# Editing a minibinder against an SH3 domain-containing protein

The target is an SH3 domain-containing protein from Enterobacterales.

Target sequence: MRIFVVLTTFLLVSFNCFSQTQCEEKDNLAQQKGVRFDSYNNGFSVTGHGRLYFYSAPDVACKNKDTFIVPGDVVNAYLDFNGYYSVMYFRGDGSQVEGWVKSSRLKENGTGNGPKQ

Starting binder sequence: MSKEFIIEIAKNVSSPEEAFEYLKENSGSKVEKDDEQIFKLVSPSGEISYVQLDPLPGGEFLLLVFDENNKLRYELEGSPGMSEEELKKNLKVV

Folding the sequences together gives this model.
Amino acid sequence: MRIFVVLTTFLLVSFNCFSQTQCEEKDNLAQQKGVRFDSYNNGFSVTGHGRLYFYSAPDVACKNKDTFIVPGDVVNAYLDFNGYYSVMYFRGDGSQVEGWVKSSRLKENGTGNGPKQ
Amino acid sequence: MSKEFIIEIAKNVSSPEEAFEYLKENSGSKVEKDDEQIFKLVSPSGEISYVQLDPLPGGEFLLLVFDENNKLRYELEGSPGMSEEELKKNLKVV
Repeated sequence: MRIFVVLTTFLLVSFNCFSQTQCEEKDNLAQQKGVRFDSYNNGFSVTGHGRLYFYSAPDVACKNKDTFIVPGDVVNAYLDFNGYYSVMYFRGDGSQVEGWVKSSRLKENGTGNGPKQ
Repeated sequence: MSKEFIIEIAKNVSSPEEAFEYLKENSGSKVEKDDEQIFKLVSPSGEISYVQLDPLPGGEFLLLVFDENNKLRYELEGSPGMSEEELKKNLKVV
């Protein structure tokens, strides 16, 4: 019974680590291999129609259903990987959101958040 | 687009691919892909709406309907096998 309880606890921890580890691993890979944007010219506007969701990694399985932006919203992009951009979005209240969004919904807007080099 | 038809979509689809085919066959509208998960519907009278079907973890989905000005009109969280009564309770009219 004591060995069974230890094994059960280990499995529960392993399961949670495995799910979070998959998106974490995919995010880590994308952070390492992604193509960087020039911060002078990394401003993008959301285009098209409907909601553009954030992902914790550039994979469909890593979607955050509670976090999205809409057409006309503006982001700063940092990495390009596998059809996603890593971006930062500033809400109207000054809070910020980081994550990956599908790049097909983004259009360069001629702005950036870094100095001209 | 009616509340009744939105419920019927949610009863019959759980993926963007299923939604596209269902809308083509059942909406009475001209249906085009605006994006992988977003479909433009043009009614015979020329009314435009956009249907977005977003898969969620665990087999659930979010069904959204926007007007031609990109204003959200309906939001419905569903899952395969969900009853019509449950879908009606989940349906938000904006």

All structures and binding effects described here are inferred by computation, and none has been measured.

## Round 1: Glu77→Arg

Glu77→Arg, in the binder's fifth strand, ranks lower than the starting design. The edit reverses a charge, but neither version settles into a reliable position on the target, so there are no contacts to explain the difference. The starting design remains the current lead.

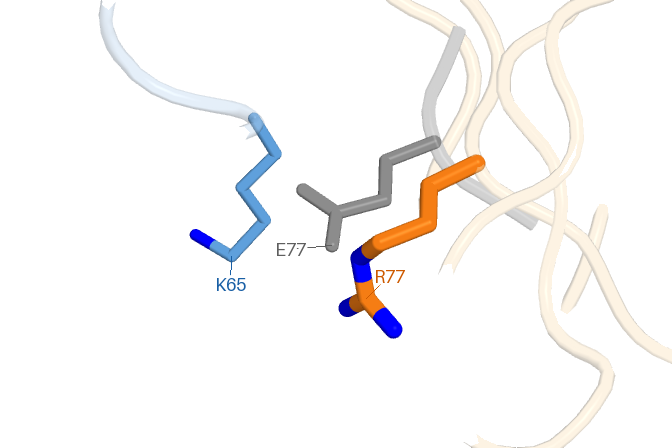
Glu77→Arg is shown near target Lys65, with the old side chain in gray, the new one in orange and target residues in blue. Here and below, any dashes link polar atoms that lie close in one sampled model; a bond that most other predictions lack is treated as absent in the text.

## Round 2: Glu75→Asp

With Glu75→Asp, also in the fifth strand, predicted binding is greatly improved. The edit keeps the negative charge and shortens the side chain by one methylene group. The binder previously had no dependable placement; now it has one, with Asp75 just grazing target Arg51.

An acid is a reasonable neighbor for arginine, but so faint a contact does not account for so large a gain. The shorter side chain may act indirectly, through the local shape of the binder. This variant becomes the current lead.

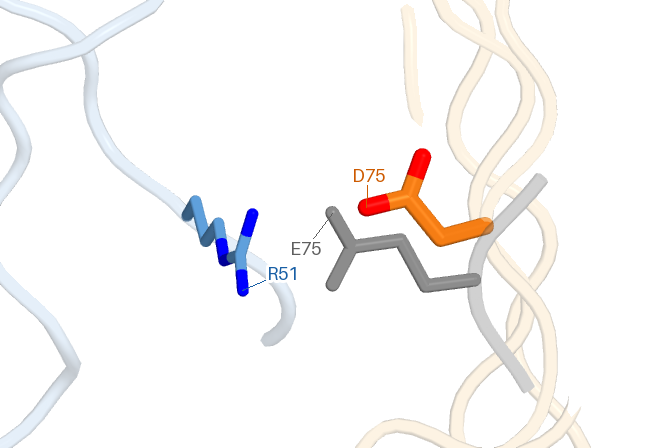
Glu75→Asp is shown with target Arg51.

## Round 3: Asp54→Ser

Asp54→Ser, in the third strand, is computed to be strongly unfavorable. Binder Asp54 packs against target Tyr53 and Lys63 and forms a salt bridge with the lysine. Serine manages only a hydrogen bond to Lys63.

Other contacts also disappear: binder Asp35 loses its hydrogen bond to target Ser104, binder Leu64 leaves target Tyr53, and binder Phe66 leaves target Arg51. The charge pair probably helps hold the wider interface in register, which a small neutral hydroxyl seems unable to do. Asp54 stays.

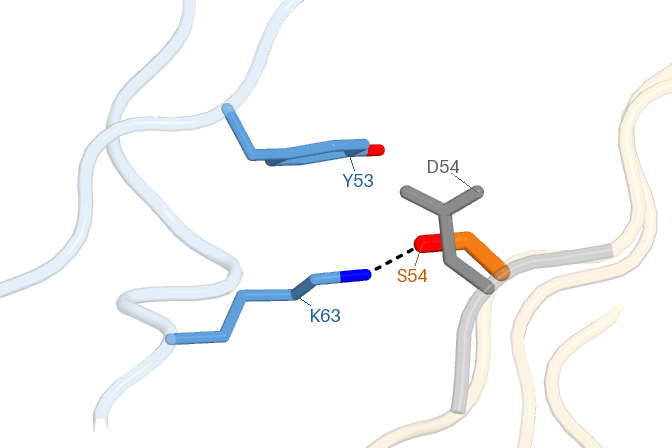
Asp54→Ser is shown with target Tyr53 and Lys63.

## Round 4: Leu72→Tyr

The loop edit Leu72→Tyr ranks far worse than the current lead. Binder Leu72 makes only glancing contact with target Arg51, yet with tyrosine the complex can no longer be modelled with confidence. The larger, more rigid side chain may crowd the interface or disturb its own loop, though the contacts do not establish a cause. Leucine is retained.

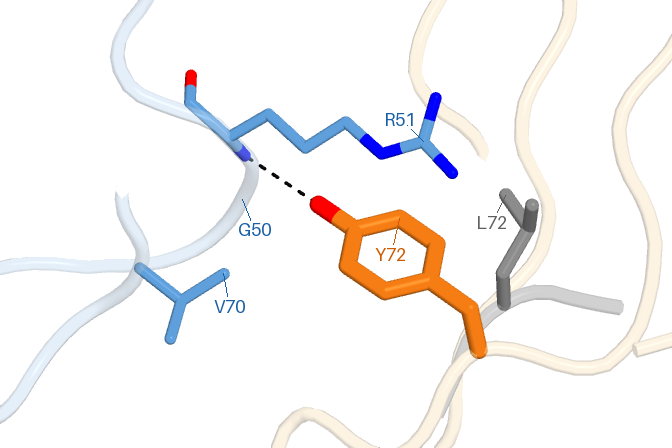
Leu72→Tyr is shown with target Gly50, Arg51 and Val70.

## Round 5: Asp34→Glu

Predicted binding is improved by Asp34→Glu in the first strand. Binder Asp34 already packs against target His49 and hydrogen-bonds to both its backbone and its side chain. Glutamate preserves these interactions and also packs against target Gly48.

The extra methylene appears to let the residue cover more of this target loop while its carboxylate still reaches the same partners. Glu34 joins Asp75 in the current lead.

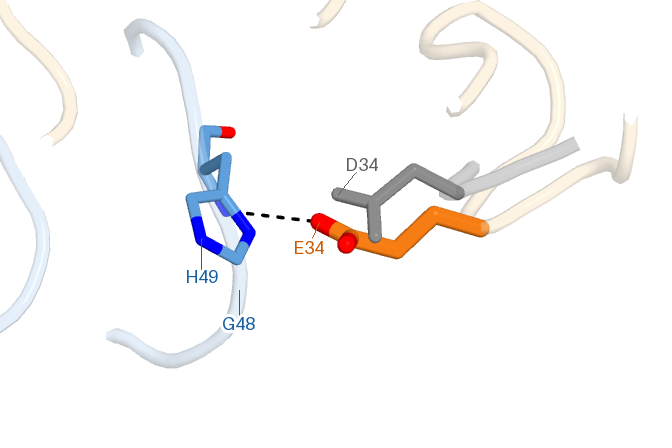
Asp34→Glu is shown with target Gly48 and His49.

## Round 6: Phe66→Arg

Phe66→Arg, in the fourth strand, sharply reduces predicted binding. Binder Phe66 lies against target Gly50 and Arg51, whereas the arginine variant has no trustworthy bound arrangement.

A flat aromatic ring suits both the exposed backbone of a glycine and the long side chain of an arginine. The edit removes that ring and would put a positive charge beside target Arg51, so lost packing and repulsion may both contribute. The current lead keeps Phe66.

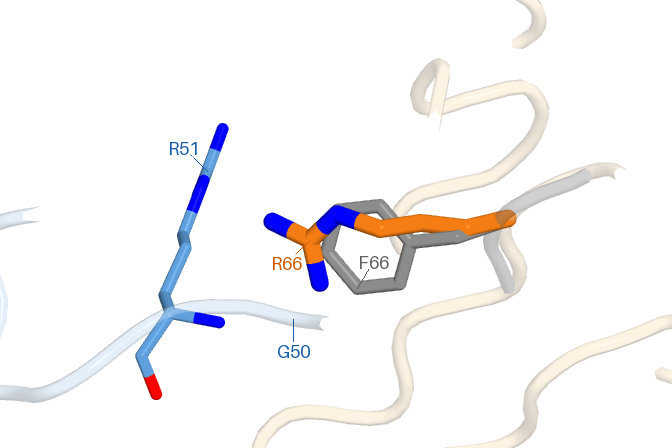
Phe66→Arg is shown with target Gly50 and Arg51, the variant overlaid on the earlier design's pose.

## Round 7: Tyr50→Thr

The variant carrying Tyr50→Thr in the third strand ranks much lower. Binder Tyr50 both packs against and hydrogen-bonds to target His49. With threonine, the binder's position on the target becomes uncertain.

Both residues carry a hydroxyl, but tyrosine holds it at the far end of a broad ring. Threonine probably lacks the reach and the surface to engage the histidine in the same way. The edit is dropped.

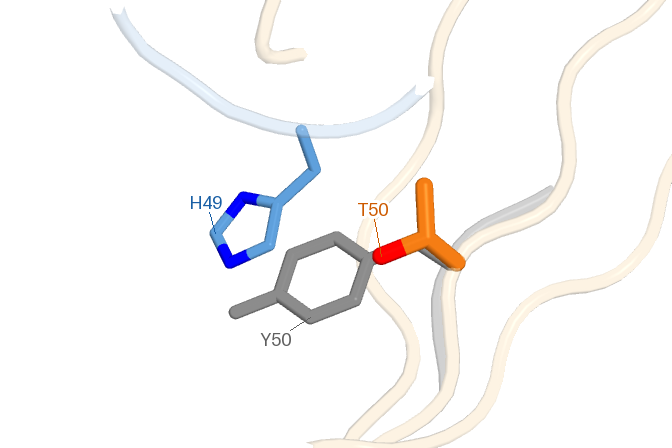
Tyr50→Thr is shown with target His49.

## Round 8: Ile38→Leu

Ile38→Leu, in the second strand, is computed to be unfavorable. Binder Ile38 packs against target Arg105, while leucine packs against target His49 instead.

The two side chains are equal in size and differ in where they branch. The result suggests that covering Arg105 is worth more than adding to the contacts around His49, and isoleucine's general preference for strands may also matter. Ile38 remains.

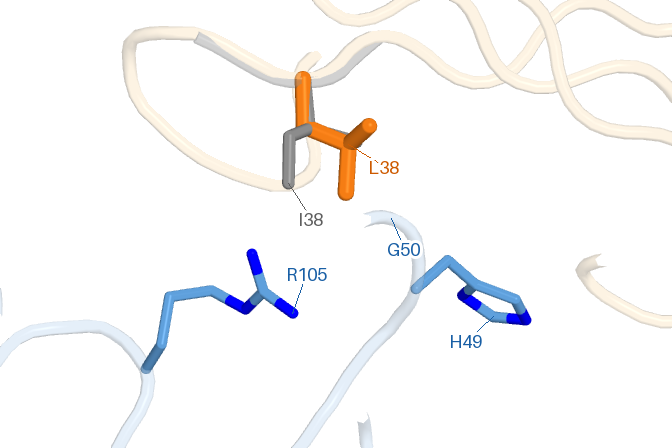
Ile38→Leu is shown with target His49, Gly50 and Arg105.

## Round 9: Gln37→Tyr

Gln37→Tyr, in the loop just before the second strand, ranks higher than the current lead. Binder Gln37 only brushes target Lys102. Tyrosine's contacts are also light, but they spread across target Tyr55, Val60, Lys63 and Lys102. Next door, binder Glu36 gains a salt bridge with target Lys102.

An aromatic ring is a plausible match for this mix of nonpolar surface and lysine chains. The gain may come from that broader coverage, from better placement of Glu36, or from both. Tyr37 is carried forward with Glu34 and Asp75.

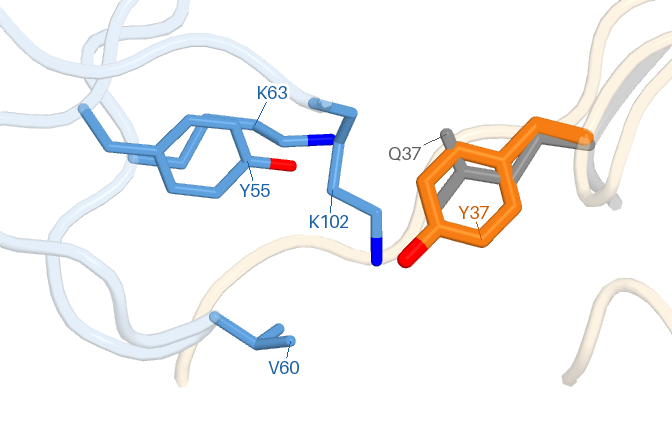
Gln37→Tyr is shown with target Tyr55, Val60, Lys63 and Lys102.

## Round 10: Asn70→Leu

For Asn70→Leu, in the loop after the fourth strand, predicted binding is greatly reduced. Binder Asn70 packs against target His49 and hydrogen-bonds to the backbone of target Gly50. The leucine variant yields no reliable complex.

Leucine is similar in size, but its side chain cannot form a hydrogen bond and could leave the target backbone without a partner. Asparagine also tolerates tight turns better, so the binder's loop may suffer too. Asn70 is kept.

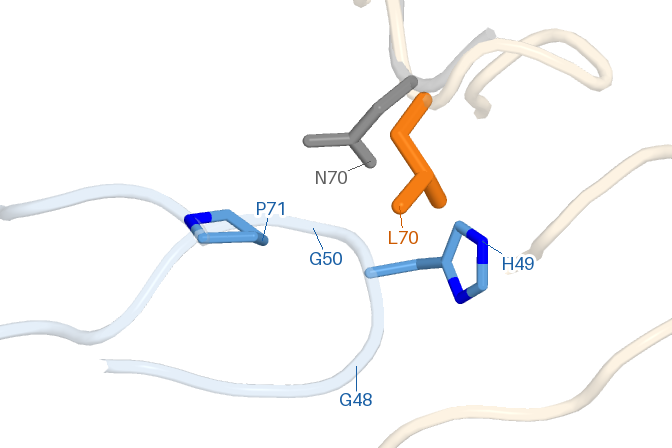
Asn70→Leu is shown with target Gly48, His49, Gly50 and Pro71, the variant superimposed on the earlier design's pose.

## Round 11: Leu62→Met

Leu62→Met, in the fourth strand, leaves predicted binding essentially unchanged. Binder Leu62 packs against target Tyr53, and methionine keeps that contact while extending to target Lys65. Either nonpolar side chain seems adequate beside the tyrosine ring, and the added reach brings no evident benefit. The current lead continues with leucine.

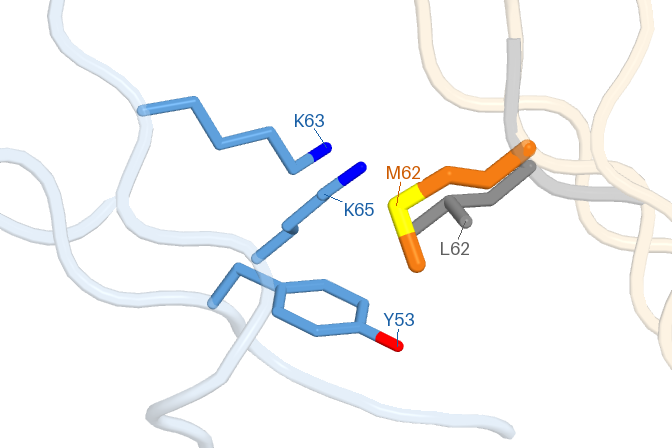
Leu62→Met is shown with target Tyr53, Lys63 and Lys65.

## Round 12: Tyr37→Asp

The loop edit Tyr37→Asp is computed to be highly unfavorable. Where binder Tyr37 skims target Tyr55, Val60, Lys63 and Lys102, aspartate retains only a faint contact with Lys63. Binder Gln52 gains packing against target Gly50, but binder Glu34, Asp35 and Leu62 lose theirs against target Gly48, Arg105 and Tyr53, respectively.

The nearby lysines might seem to invite an acid. However, tyrosine outranks both glutamine and aspartate here, which suggests that breadth matters more than charge. Aspartate could also repel the binder's adjacent acidic residues. Tyr37 stays.

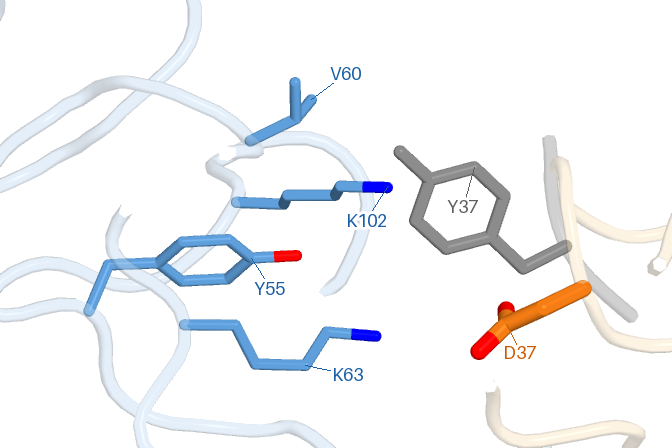
Tyr37→Asp is shown with target Tyr55, Val60, Lys63 and Lys102.

## Round 13: Pro57→Ala

Pro57→Ala, at the end of the third strand, ranks about level with the current lead. Both residues pack against target Ala61. A small nonpolar surface appears sufficient here, with no clear need for proline's rigid ring. The edit is not adopted.

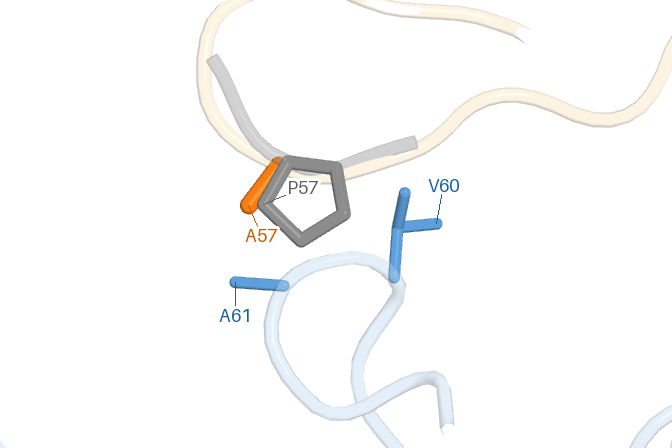
Pro57→Ala is shown with target Val60 and Ala61.

## Round 14: Glu34→Asn

A much lower ranking follows Glu34→Asn in the first strand. Binder Glu34 packs against target Gly48 and His49 and hydrogen-bonds to the histidine's backbone and side chain, whereas asparagine scarcely reaches His49. Binder Tyr37 gains a hydrogen bond to target Lys102, but binder Ile38 loses its packing against target Arg105.

Aspartate, which is about as long as asparagine, supported the hydrogen bonds to His49 earlier. The likely requirement is therefore a carboxylate, with glutamate's length a further advantage. Glu34 is retained.

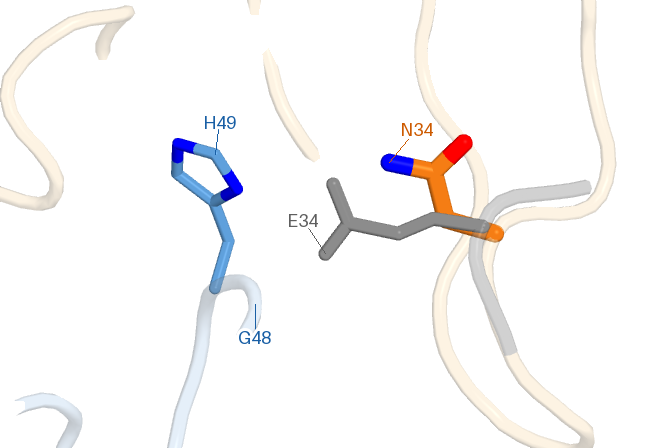
Glu34→Asn is shown with target Gly48 and His49.

## Round 15: Lys40→His

Predicted binding is effectively unchanged by Lys40→His in the second strand. Neither side chain makes a persistent contact with the target, which is consistent with the lack of effect. The current lead keeps lysine.

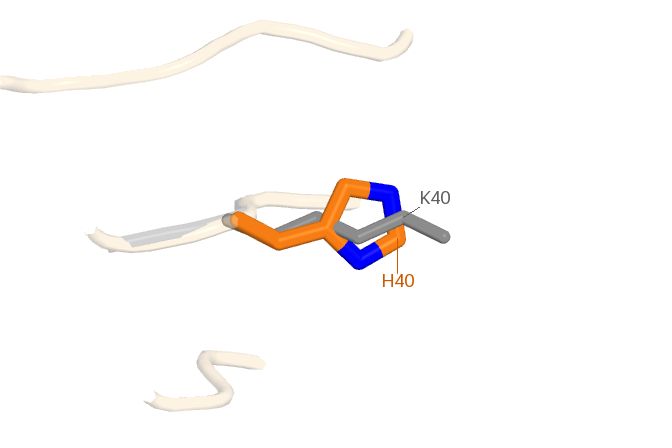
Lys40→His is shown, with no target residue close enough to be drawn.

## Round 16: Tyr50→His

Tyr50→His, in the third strand, ranks worse than the current lead. Like tyrosine, histidine packs against and hydrogen-bonds to target His49. The losses lie elsewhere: binder Glu34 gives up its packing against target Gly48 and its hydrogen bond to the His49 backbone, and binder Ile38 leaves target Arg105.

The penalty is milder than it was for threonine, suggesting that a ring with a polar group does part of the job. Tyrosine's greater length may set a spacing that lets the neighboring residues reach their partners. Tyr50 stays.

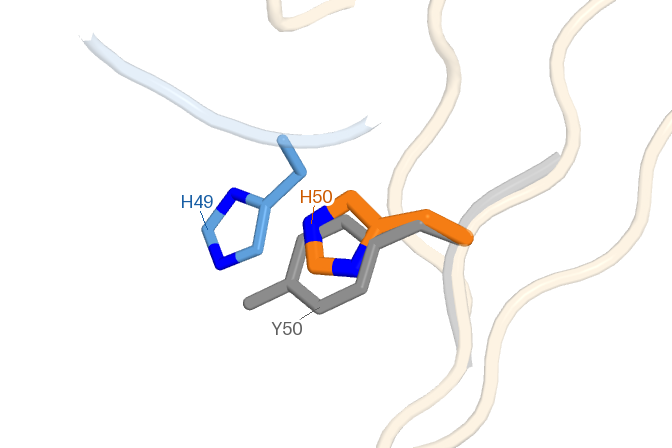
Tyr50→His is shown with target His49.

## The final design

The best design overall comes from round 9 and carries Asp34→Glu + Gln37→Tyr + Glu75→Asp. It ranks far higher than the starting design, and its interface is predicted with confidence.

Final binder sequence: MSKEFIIEIAKNVSSPEEAFEYLKENSGSKVEKEDEYIFKLVSPSGEISYVQLDPLPGGEFLLLVFDENNKLRYDLEGSPGMSEEELKKNLKVV

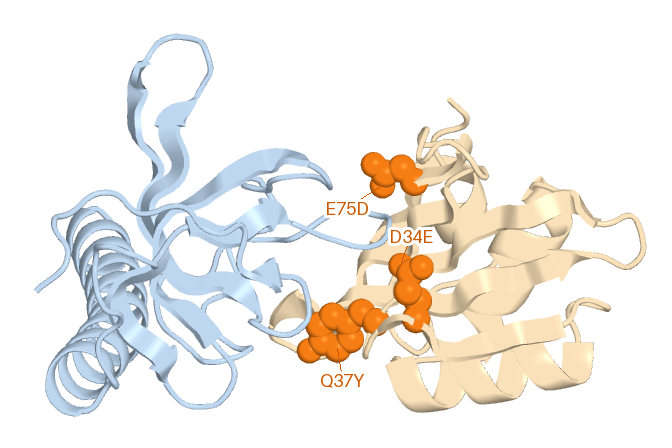
The whole final complex is shown with the target in pale blue, the binder in pale orange and the side chains that differ from the start as orange spheres.

## What this target wants from a binder

The predictions favor close engagement of the target loop from Gly48 to Arg51. Target His49 is best served by a long acid at binder position 34, tyrosine at 50, and asparagine at 70, which also bonds to the Gly50 backbone. Binder Phe66 supplies a flat face for target Gly50 and Arg51. Binder Gln52, never edited, packs against Arg51 and bonds to its backbone.

The target's lysines pair with acids in the final model: binder Asp54 with Lys63, Glu36 with Lys102, and Glu77 with Lys65. The evidence is most direct for Asp54, since Glu36 was never edited and Glu77 was tested only before the binder had a dependable placement. Binder Asp35, also untested, hydrogen-bonds to target Ser104. Aspartate is strongly preferred to glutamate at binder position 75, for reasons the contacts leave open.

Between these polar anchors, the predictions favor nonpolar coverage: binder Leu62 and Leu64 against target Tyr53, binder Ile38 against target Arg105, and tyrosine at binder position 37 over the patch around target Tyr55 and Val60. Methionine at binder position 62, alanine at 57 and histidine at 40 are each tolerated.

The predictions argue against neutralizing binder positions 34 or 54, shrinking Tyr50, replacing Phe66 with a positive charge, removing the amide of Asn70, or enlarging Leu72 to tyrosine. They also disfavor leucine at 38 and aspartate at 37. Even on this positively charged surface, an acid is not expected to substitute for a side chain that fits the local shape.